# Designing a nanobody against an Amanita muscaria protein

The target is a DRBM domain-containing protein from Amanita muscaria.

Target sequence: MSSQDQQQNQAQQVEHNRMWLNNFVQGRQLGNITYNDEENLQEQTWTATVQLNGTNIGTGQAGSKKGARENAAREGLAFLQSQHGN

Starting nanobody, numbered sequentially along the chain: EVQLVESGGGLVQPGGSLRLSCAASGRLSGIVNMGWYRQAPGKGRELVAGINTRIDSTGYADSVKGRFTISRDNAKNTLYLQMNSLRPEDTAVYYCAFLKALGGGSPGDFAGYWGQGTLVTVSS

Backbone model:
């Protein structure tokens, strides 16, 4: 696998974390996922938080709203997987 | 690496209060999420309260909102759950859980930690 292919795979995985988190939560009937976004105009970044039933499970930052949500979802999925198994 | 020890559980009457503690030790750099889970007999684990440490934001499940308060004391490396107005349905083993971001490895790597739990029984 070339270096370019590995970078593309990592980018696609990051862009799919919202889907994987949603699938994990729905597949186990854990409840509802919501997101909140906040822009930091001075740093030109976005911060997203993700909640399960109102409880914060992840936070992410990126240069775009979508990227921030993907990073938050990656963290949230990791948190839930550590508590609920695979 | 990270060890978590819960305490403060016990038997309490409905309407009563308890304060749970979670003492953390070991290599605590990189902790990004902290939370309290509970598991009642015959049920799955439920996340009832959480703190995101990146933005110091707290949140609660609807079933405990207004009755439970999560907090932490960073000087003591301790996470707390103040439980007020307890009900029989709050009876469960309560676990604290931490999520650590692993900075030296691949981006997005995490490790989860939890304690052995502390039993809360709410019974008239």

All the structures and outcomes we discuss are computed, not measured.

## 1. Gly59Pro/Leu99Trp

In our computational screen, Gly59Pro/Leu99Trp is predicted to weaken binding, so we keep the parent, our best design so far. The binder's Gly59, in CDR2, grazes target residues Gly54 to Asn56, while its Leu99, in CDR3, rests on a target helix at Glu75, Ala78 and Phe79. The variant has no reliable pose. Proline may strain the backbone, or tryptophan may crowd the helix.

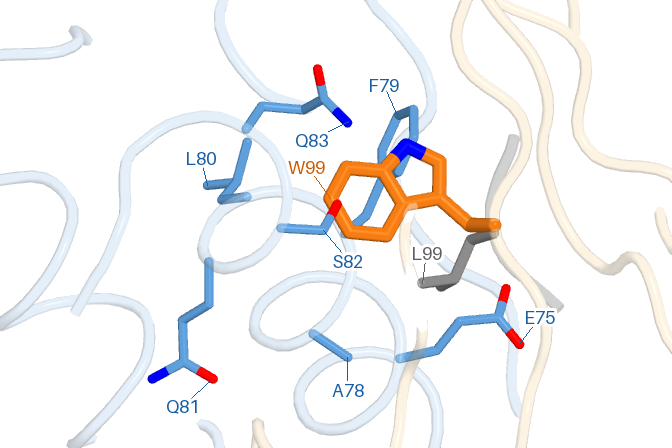
Leu99Trp laid onto the parent's pose near target Glu75, Ala78 and Phe79, with the old side chain gray, the new one orange and target residues blue. Only one of the repeated predictions is pictured each time, with dashes for its possible hydrogen bonds; a bond that most other predictions lack is treated as absent in the text.

## 2. Ile55Val

The Ile55Val variant is thought to leave this binder about as able to bind the target. In CDR2, isoleucine lies against the target's Thr49, whereas valine meets its Thr59, which the binder's Arg54 stops leaning on. It looks like an even trade, and the parent stays.

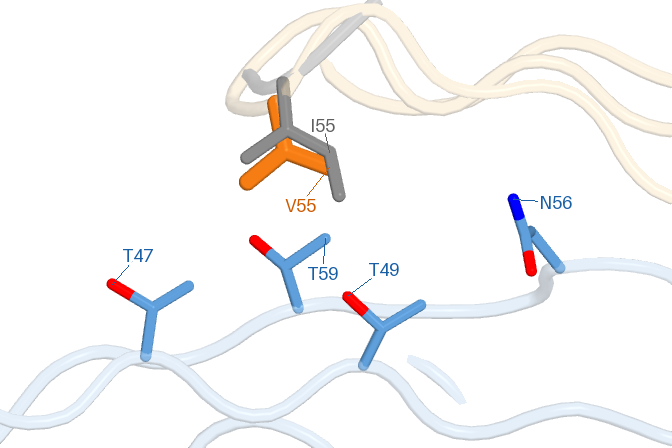
Ile55Val beside target Thr49 and Thr59.

## 3. Arg54Lys/Leu99Arg

We examine binding for Arg54Lys/Leu99Arg, and the predicted result is a loss relative to the parent. The binder's Arg54 forms a salt bridge with target Glu75, and no dependable pose emerges after the swaps. Lysine keeps the charge but changes its reach, while arginine at 99 brings charge to a largely greasy patch. Either could be responsible, and we keep neither.

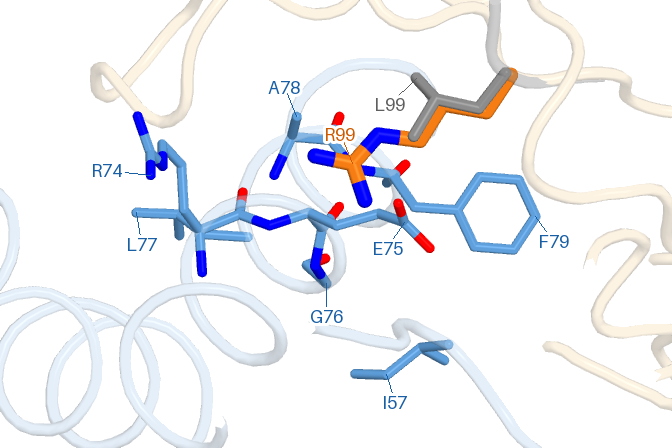
Leu99Arg laid onto the parent's pose near target Glu75, Ala78 and Phe79.

## 4. Ile55Tyr/Phe110Gly

The Ile55Tyr/Phe110Gly variant probably binds less strongly, the model predicts, and we drop it. In the parent, CDR3's Phe110 covers the target's Arg74, Glu75 and Ala78. Glycine removes that ring entirely, while tyrosine adds bulk near target Thr49. With no convincing pose, we cannot divide the blame.

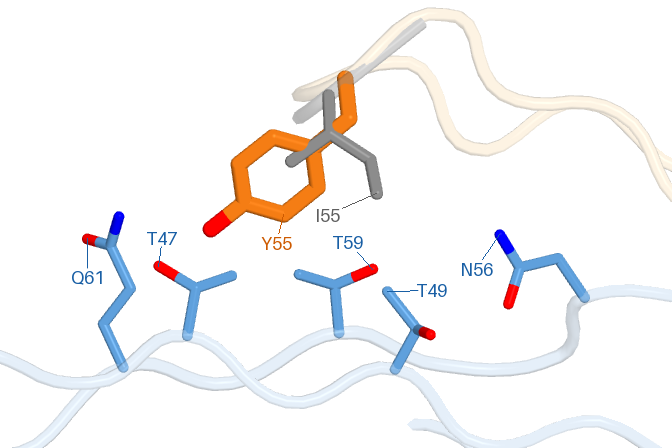
Ile55Tyr laid onto the parent's pose near target Thr49 and Thr59.

## 5. Ile55Tyr

With Ile55Tyr alone, predicted engagement with the target likely fades. Again the pose is uncertain, so this swap is costly even with the binder's Phe110 intact. Since valine is tolerated, the site by target Thr49 seems to suit a compact side chain. Isoleucine stays.

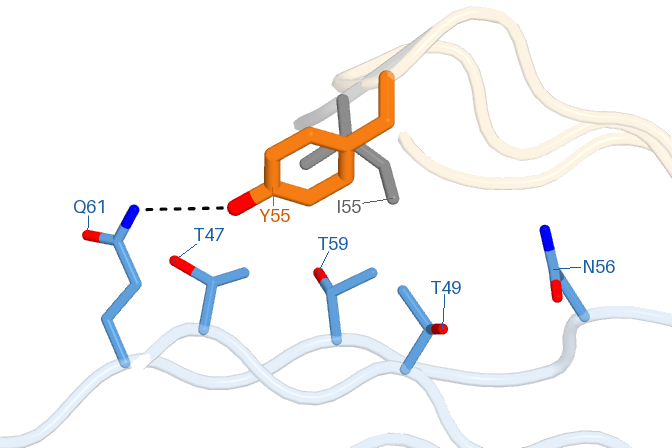
Ile55Tyr beside target Thr49, Asn56 and Thr59.

## 6. Thr58Ala

A note on Thr58Ala: predicted binding goes up, and this becomes the parent. Threonine at this CDR2 position has no steady contact, and alanine only brushes target Asn56, which hardly explains the gain. The loop may settle differently: the binder's Tyr60 gains a backbone hydrogen bond with target Gly54, and its Asn52 replaces Arg54 in packing against target Thr59.

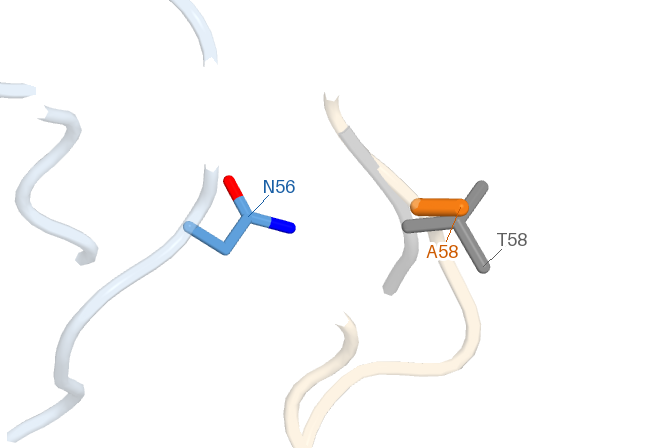
Thr58Ala beside target Asn56.

## 7. Asn52Leu/Phe98Tyr

In our screen, Asn52Leu/Phe98Tyr is predicted to strengthen binding greatly, and we carry both forward. CDR2's Asn52 hydrogen-bonds to target Thr59 and Glu75. Leucine gives up those bonds but spreads across the target's strands, touching Thr49 and Asn56 through Thr59. The binder's Asn33 also loses its bond to target Glu75.

At CDR3 position 98, either ring just grazes target Phe79. Burying the strand surface is therefore the likelier explanation, though this round doesn't separate the swaps.

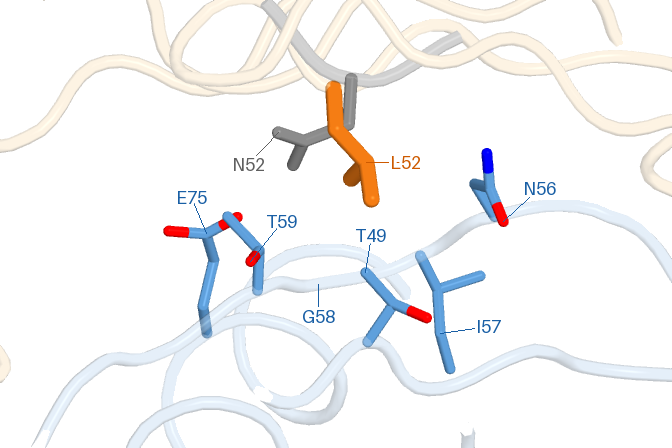
Asn52Leu against target Thr49 and Asn56 through Thr59.

## 8. Gly35Asp/Gly108Phe

The Gly35Asp/Gly108Phe variant is thought to leave the binder far less able to bind, and we discard it. The two glycines, in CDR1 and CDR3, sit just within reach of target Phe79 and Arg74, respectively. No trustworthy pose remains. Perhaps aspartate buries a charge beside the aromatic ring, or phenylalanine finds too little room.

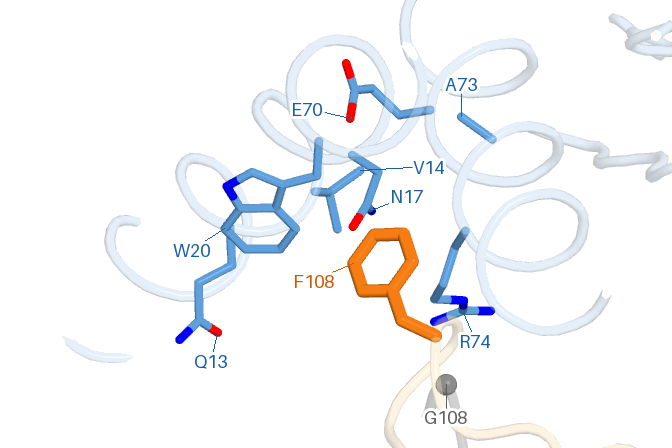
Gly108Phe laid onto the parent's pose near target Asn17, Trp20 and Arg74.

## 9. Ser106Tyr

For Ser106Tyr, we examine binding and find predicted parity with the parent. Serine, in CDR3, makes no lasting contact, whereas tyrosine lies against target Arg74. Aromatic rings often pair well with arginine, but this contact brings no evident benefit, so we keep serine.

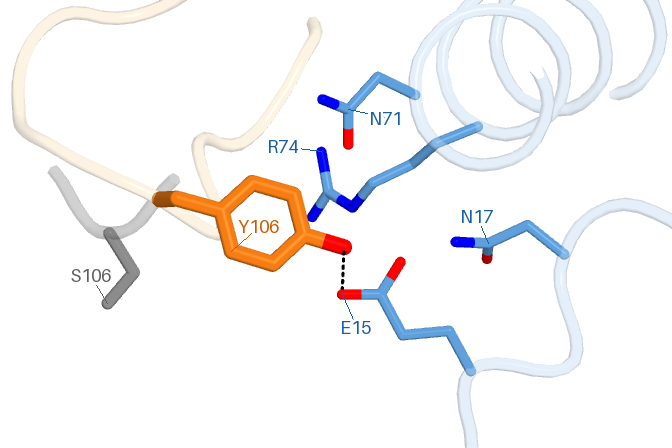
Ser106Tyr near target Asn17 and Arg74, with the old binder laid onto the new pose.

## 10. Asn33Trp/Gly112Met

In the model, Asn33Trp/Gly112Met probably binds far less strongly. CDR1's Asn33 links strand and helix, hydrogen-bonding to the backbone of target Ile57 and touching target Phe79. CDR3's Gly112 skims target Ser82. Both replacements are much larger, so crowding is plausible, but we have no reliable pose to check. The parent stands.

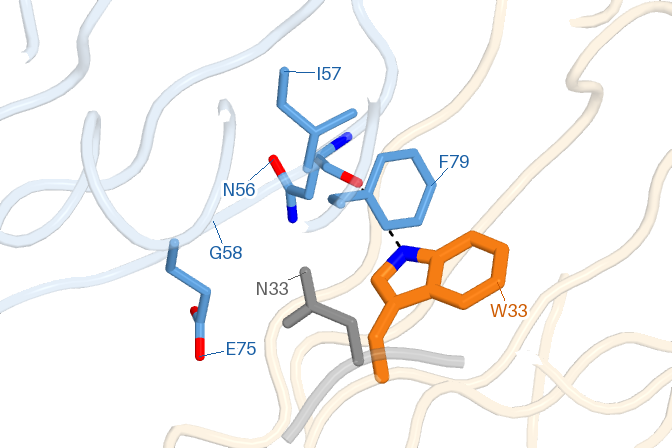
Asn33Trp near target Ile57, Glu75 and Phe79.

## 11. Leu52Val

With Leu52Val, modelled engagement likely weakens. Valine still reaches the target's Asn56, Gly58 and Thr59, but misses Thr49 and Ile57. The binder's Arg54 gains other contacts yet loses its salt bridge to target Glu75. Being hydrophobic is apparently not enough here, and we retain the longer leucine.

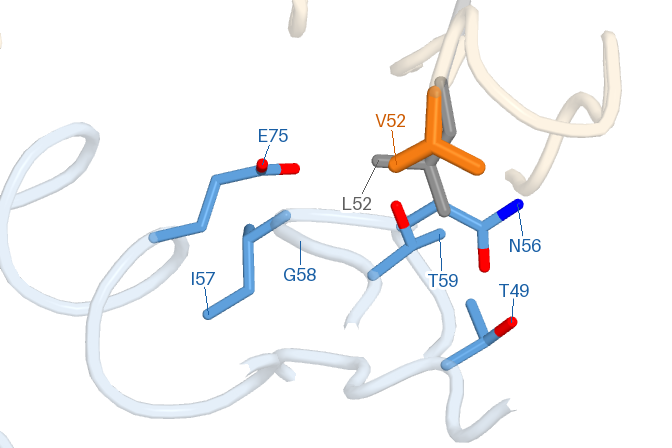
Leu52Val against target Thr49 and Asn56 through Thr59.

## 12. Leu52Ala

A note on Leu52Ala: predicted binding goes down sharply. Of leucine's target partners, alanine keeps only Asn56, and the binder's Ala61 loses its backbone hydrogen bond to target Thr55. From leucine to valine to alanine, coverage and predicted binding fall together, suggesting that filling this space matters. Leucine stays.

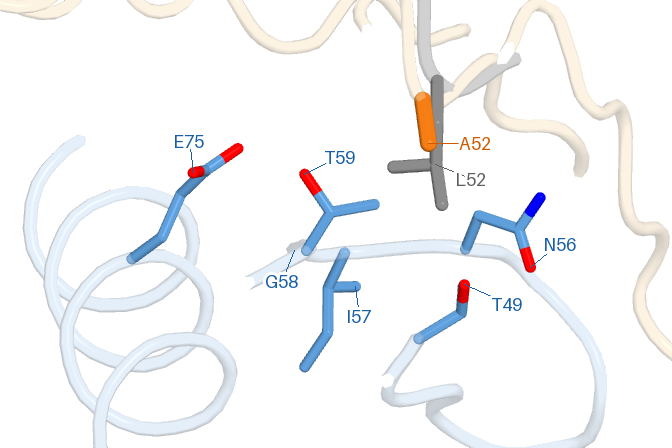
Leu52Ala near target Asn56, Ile57 and Thr59.

## 13. Leu99Ile

Our screen predicts that Leu99Ile weakens binding greatly, so we keep the parent. Isoleucine holds on to target Phe79 but loses Glu75 and Ala78, and the binder's Ala97 slips off that same phenylalanine. The two side chains are the same size, so shape is the likely cause: isoleucine branches closer to the backbone.

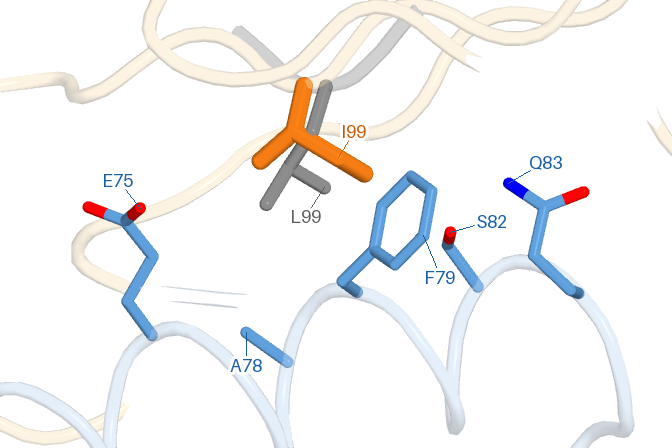
Leu99Ile beside target Glu75, Ala78 and Phe79.

## 14. Val32Thr/Phe110Tyr

The Val32Thr/Phe110Tyr variant is thought to leave the binder better able to bind, and it becomes the parent. In CDR1, valine simply rests against target Glu75, whereas threonine, similar in shape, offers the carboxylate a hydrogen bond. Tyrosine at 110 keeps a ring on target Glu75 and Ala78 but no longer covers Arg74. The new bond is an appealing explanation, although the gain belongs to the pair.

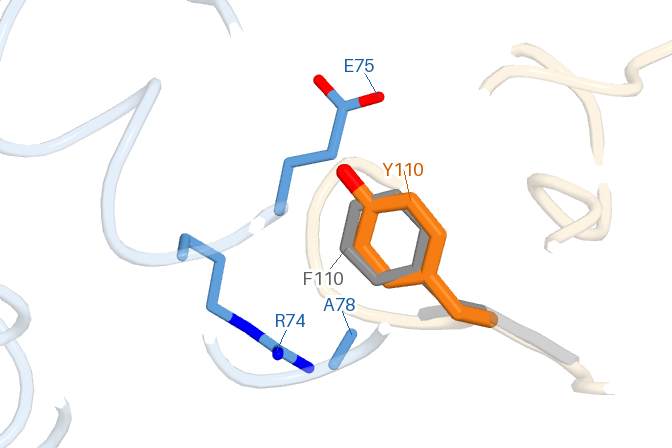
Phe110Tyr beside target Arg74, Glu75 and Ala78.

## 15. Leu52Asn/Gly108Pro

When we examine Leu52Asn/Gly108Pro, the predicted result is a large loss relative to the parent, which we keep. Asparagine regains its hydrogen bonds to target Thr59 and Glu75 but gives up most of the strand coverage. The binder's Asn33 and Ser57 also lose bonds to that strand. Proline preserves glycine's backbone bond to target Arg74, so suspicion falls mainly on position 52, without clearing proline.

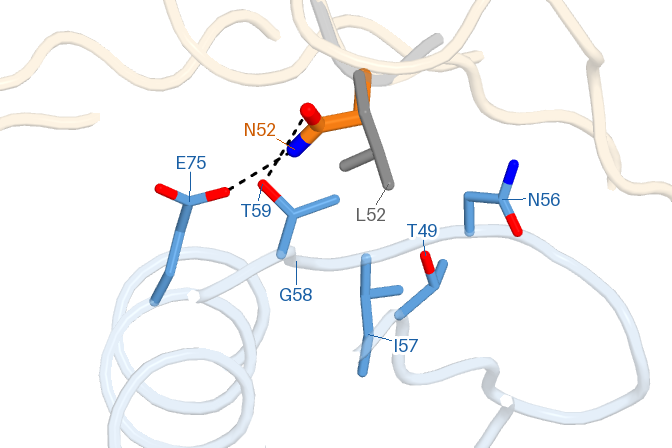
Leu52Asn near target Thr49, Thr59 and Glu75.

## 16. Ser106Tyr/Ala111Glu

The Ser106Tyr/Ala111Glu variant probably binds about as strongly as the parent, by our prediction. Neither CDR3 position touches the target steadily, before or after. The added ring and charge presumably face solvent, and we adopt neither.

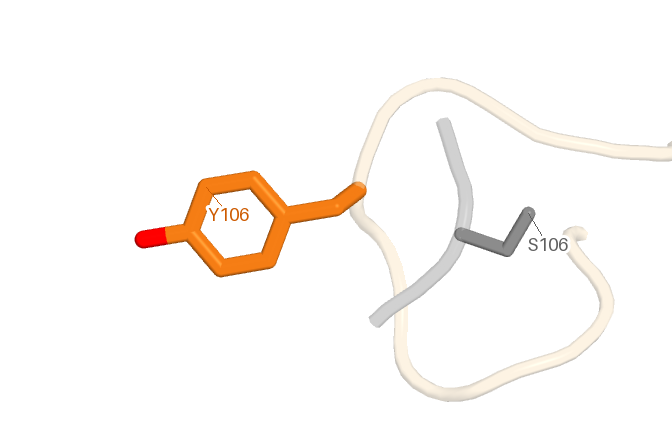
Ser106Tyr, with the old binder laid onto the new pose and no target residue close enough to draw.

## 17. Tyr98Phe/Ser106Tyr

With Tyr98Phe/Ser106Tyr, predicted engagement likely remains steady, and the parent is unchanged. The binder's Tyr98 has no stable contact, phenylalanine only brushes target Phe79, and Tyr106 again finds no partner. The hydroxyl at 98 seems dispensable, which points to Leu52 as the main contributor in round 7.

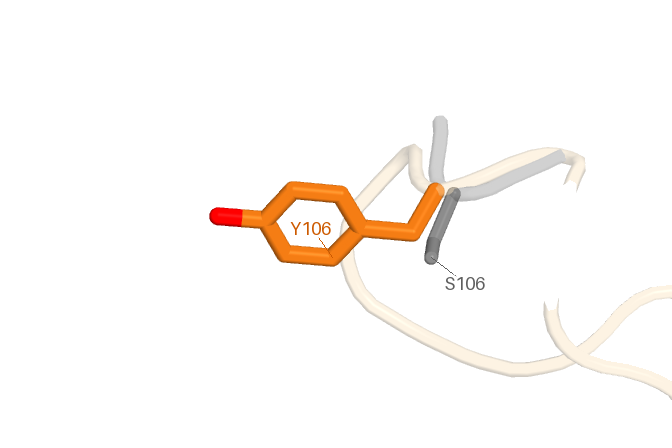
Ser106Tyr, with no target residue near enough to show.

## 18. Leu99Ala

A note on Leu99Ala: computed binding drops steeply. Leucine spans target Ala78 and Phe79, while alanine reaches only Phe79, and the binder's Asn33, Leu52 and Ala97 each lose a contact. New hydrogen bonds to target Gln83 and His84 evidently don't compensate. We keep leucine, which may steady the surrounding interface.

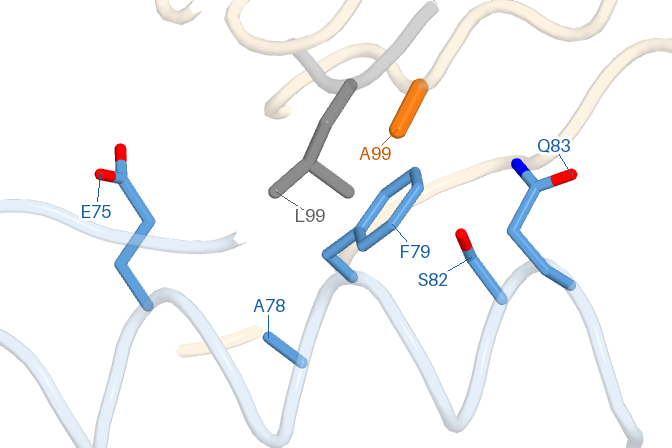
Leu99Ala beside target Ala78 and Phe79.

## 19. Leu99Gly/Ser106Tyr

In our screen, Leu99Gly/Ser106Tyr is predicted to weaken binding greatly, and the parent stands. Glycine barely reaches target Phe79 and Gln83, and the binder's Leu47 and Ala97 both come away from Phe79. Tyr106 now hydrogen-bonds to target Asn17 and lies against Arg74, without rescuing the variant. Because that swap looks neutral elsewhere, the missing leucine is the likely cause.

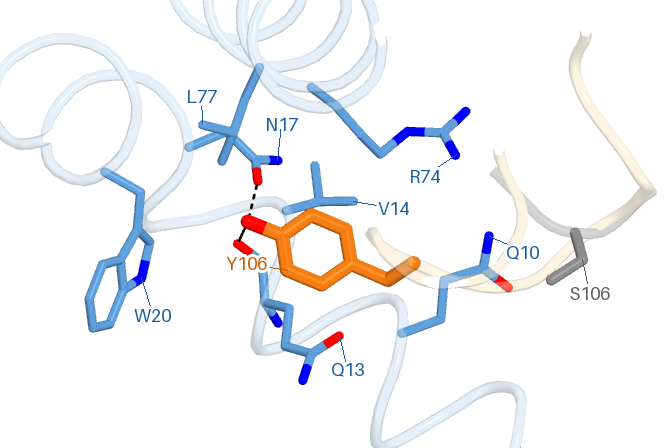
Ser106Tyr near target Asn17 and Arg74, with the old binder laid onto the new pose.

## What this target wants

Our best design comes from round 14 and carries Val32Thr/Asn52Leu/Thr58Ala/Phe98Tyr/Phe110Tyr. It is predicted to bind far better than the start, with a confidently modelled interface.

Final sequence: EVQLVESGGGLVQPGGSLRLSCAASGRLSGITNMGWYRQAPGKGRELVAGILTRIDSAGYADSVKGRFTISRDNAKNTLYLQMNSLRPEDTAVYYCAYLKALGGGSPGDYAGYWGQGTLVTVSS

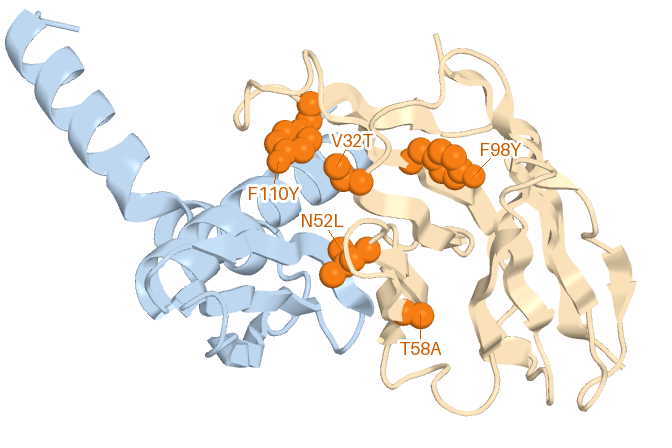
The final complex, with the target pale blue, the binder pale orange and side chains that differ from the start as orange spheres.

The predictions favor two leucines on the binder. Leu52 covers the target's strands at Thr49 and Asn56 through Thr59, and Leu99 fits the helix at Ala78 and Phe79. Shortening either is costly, and at 99 even isoleucine falls well short.

Around these anchors, the favored design meets target Glu75 with a hydrogen bond from Thr32, a salt bridge from Arg54 and the ring of Tyr110, though none of these is tested alone. The binder's Asn33, Ser57, Tyr60 and Ala61 hydrogen-bond along the target's Gly54 to Ile57. The predictions also prefer alanine to threonine at binder position 58, and a compact hydrophobic residue to tyrosine at 55.

They counsel caution about adding bulk or charge at close-fitting binder positions such as 33, 35, 99 and 108, although that evidence comes from paired swaps. Tyrosine at 106 offers no predicted gain, even when it makes contacts. Above all, the predictions favor side chains shaped to fill the strand and helix sites, with polar partners for the target's Glu75 alongside.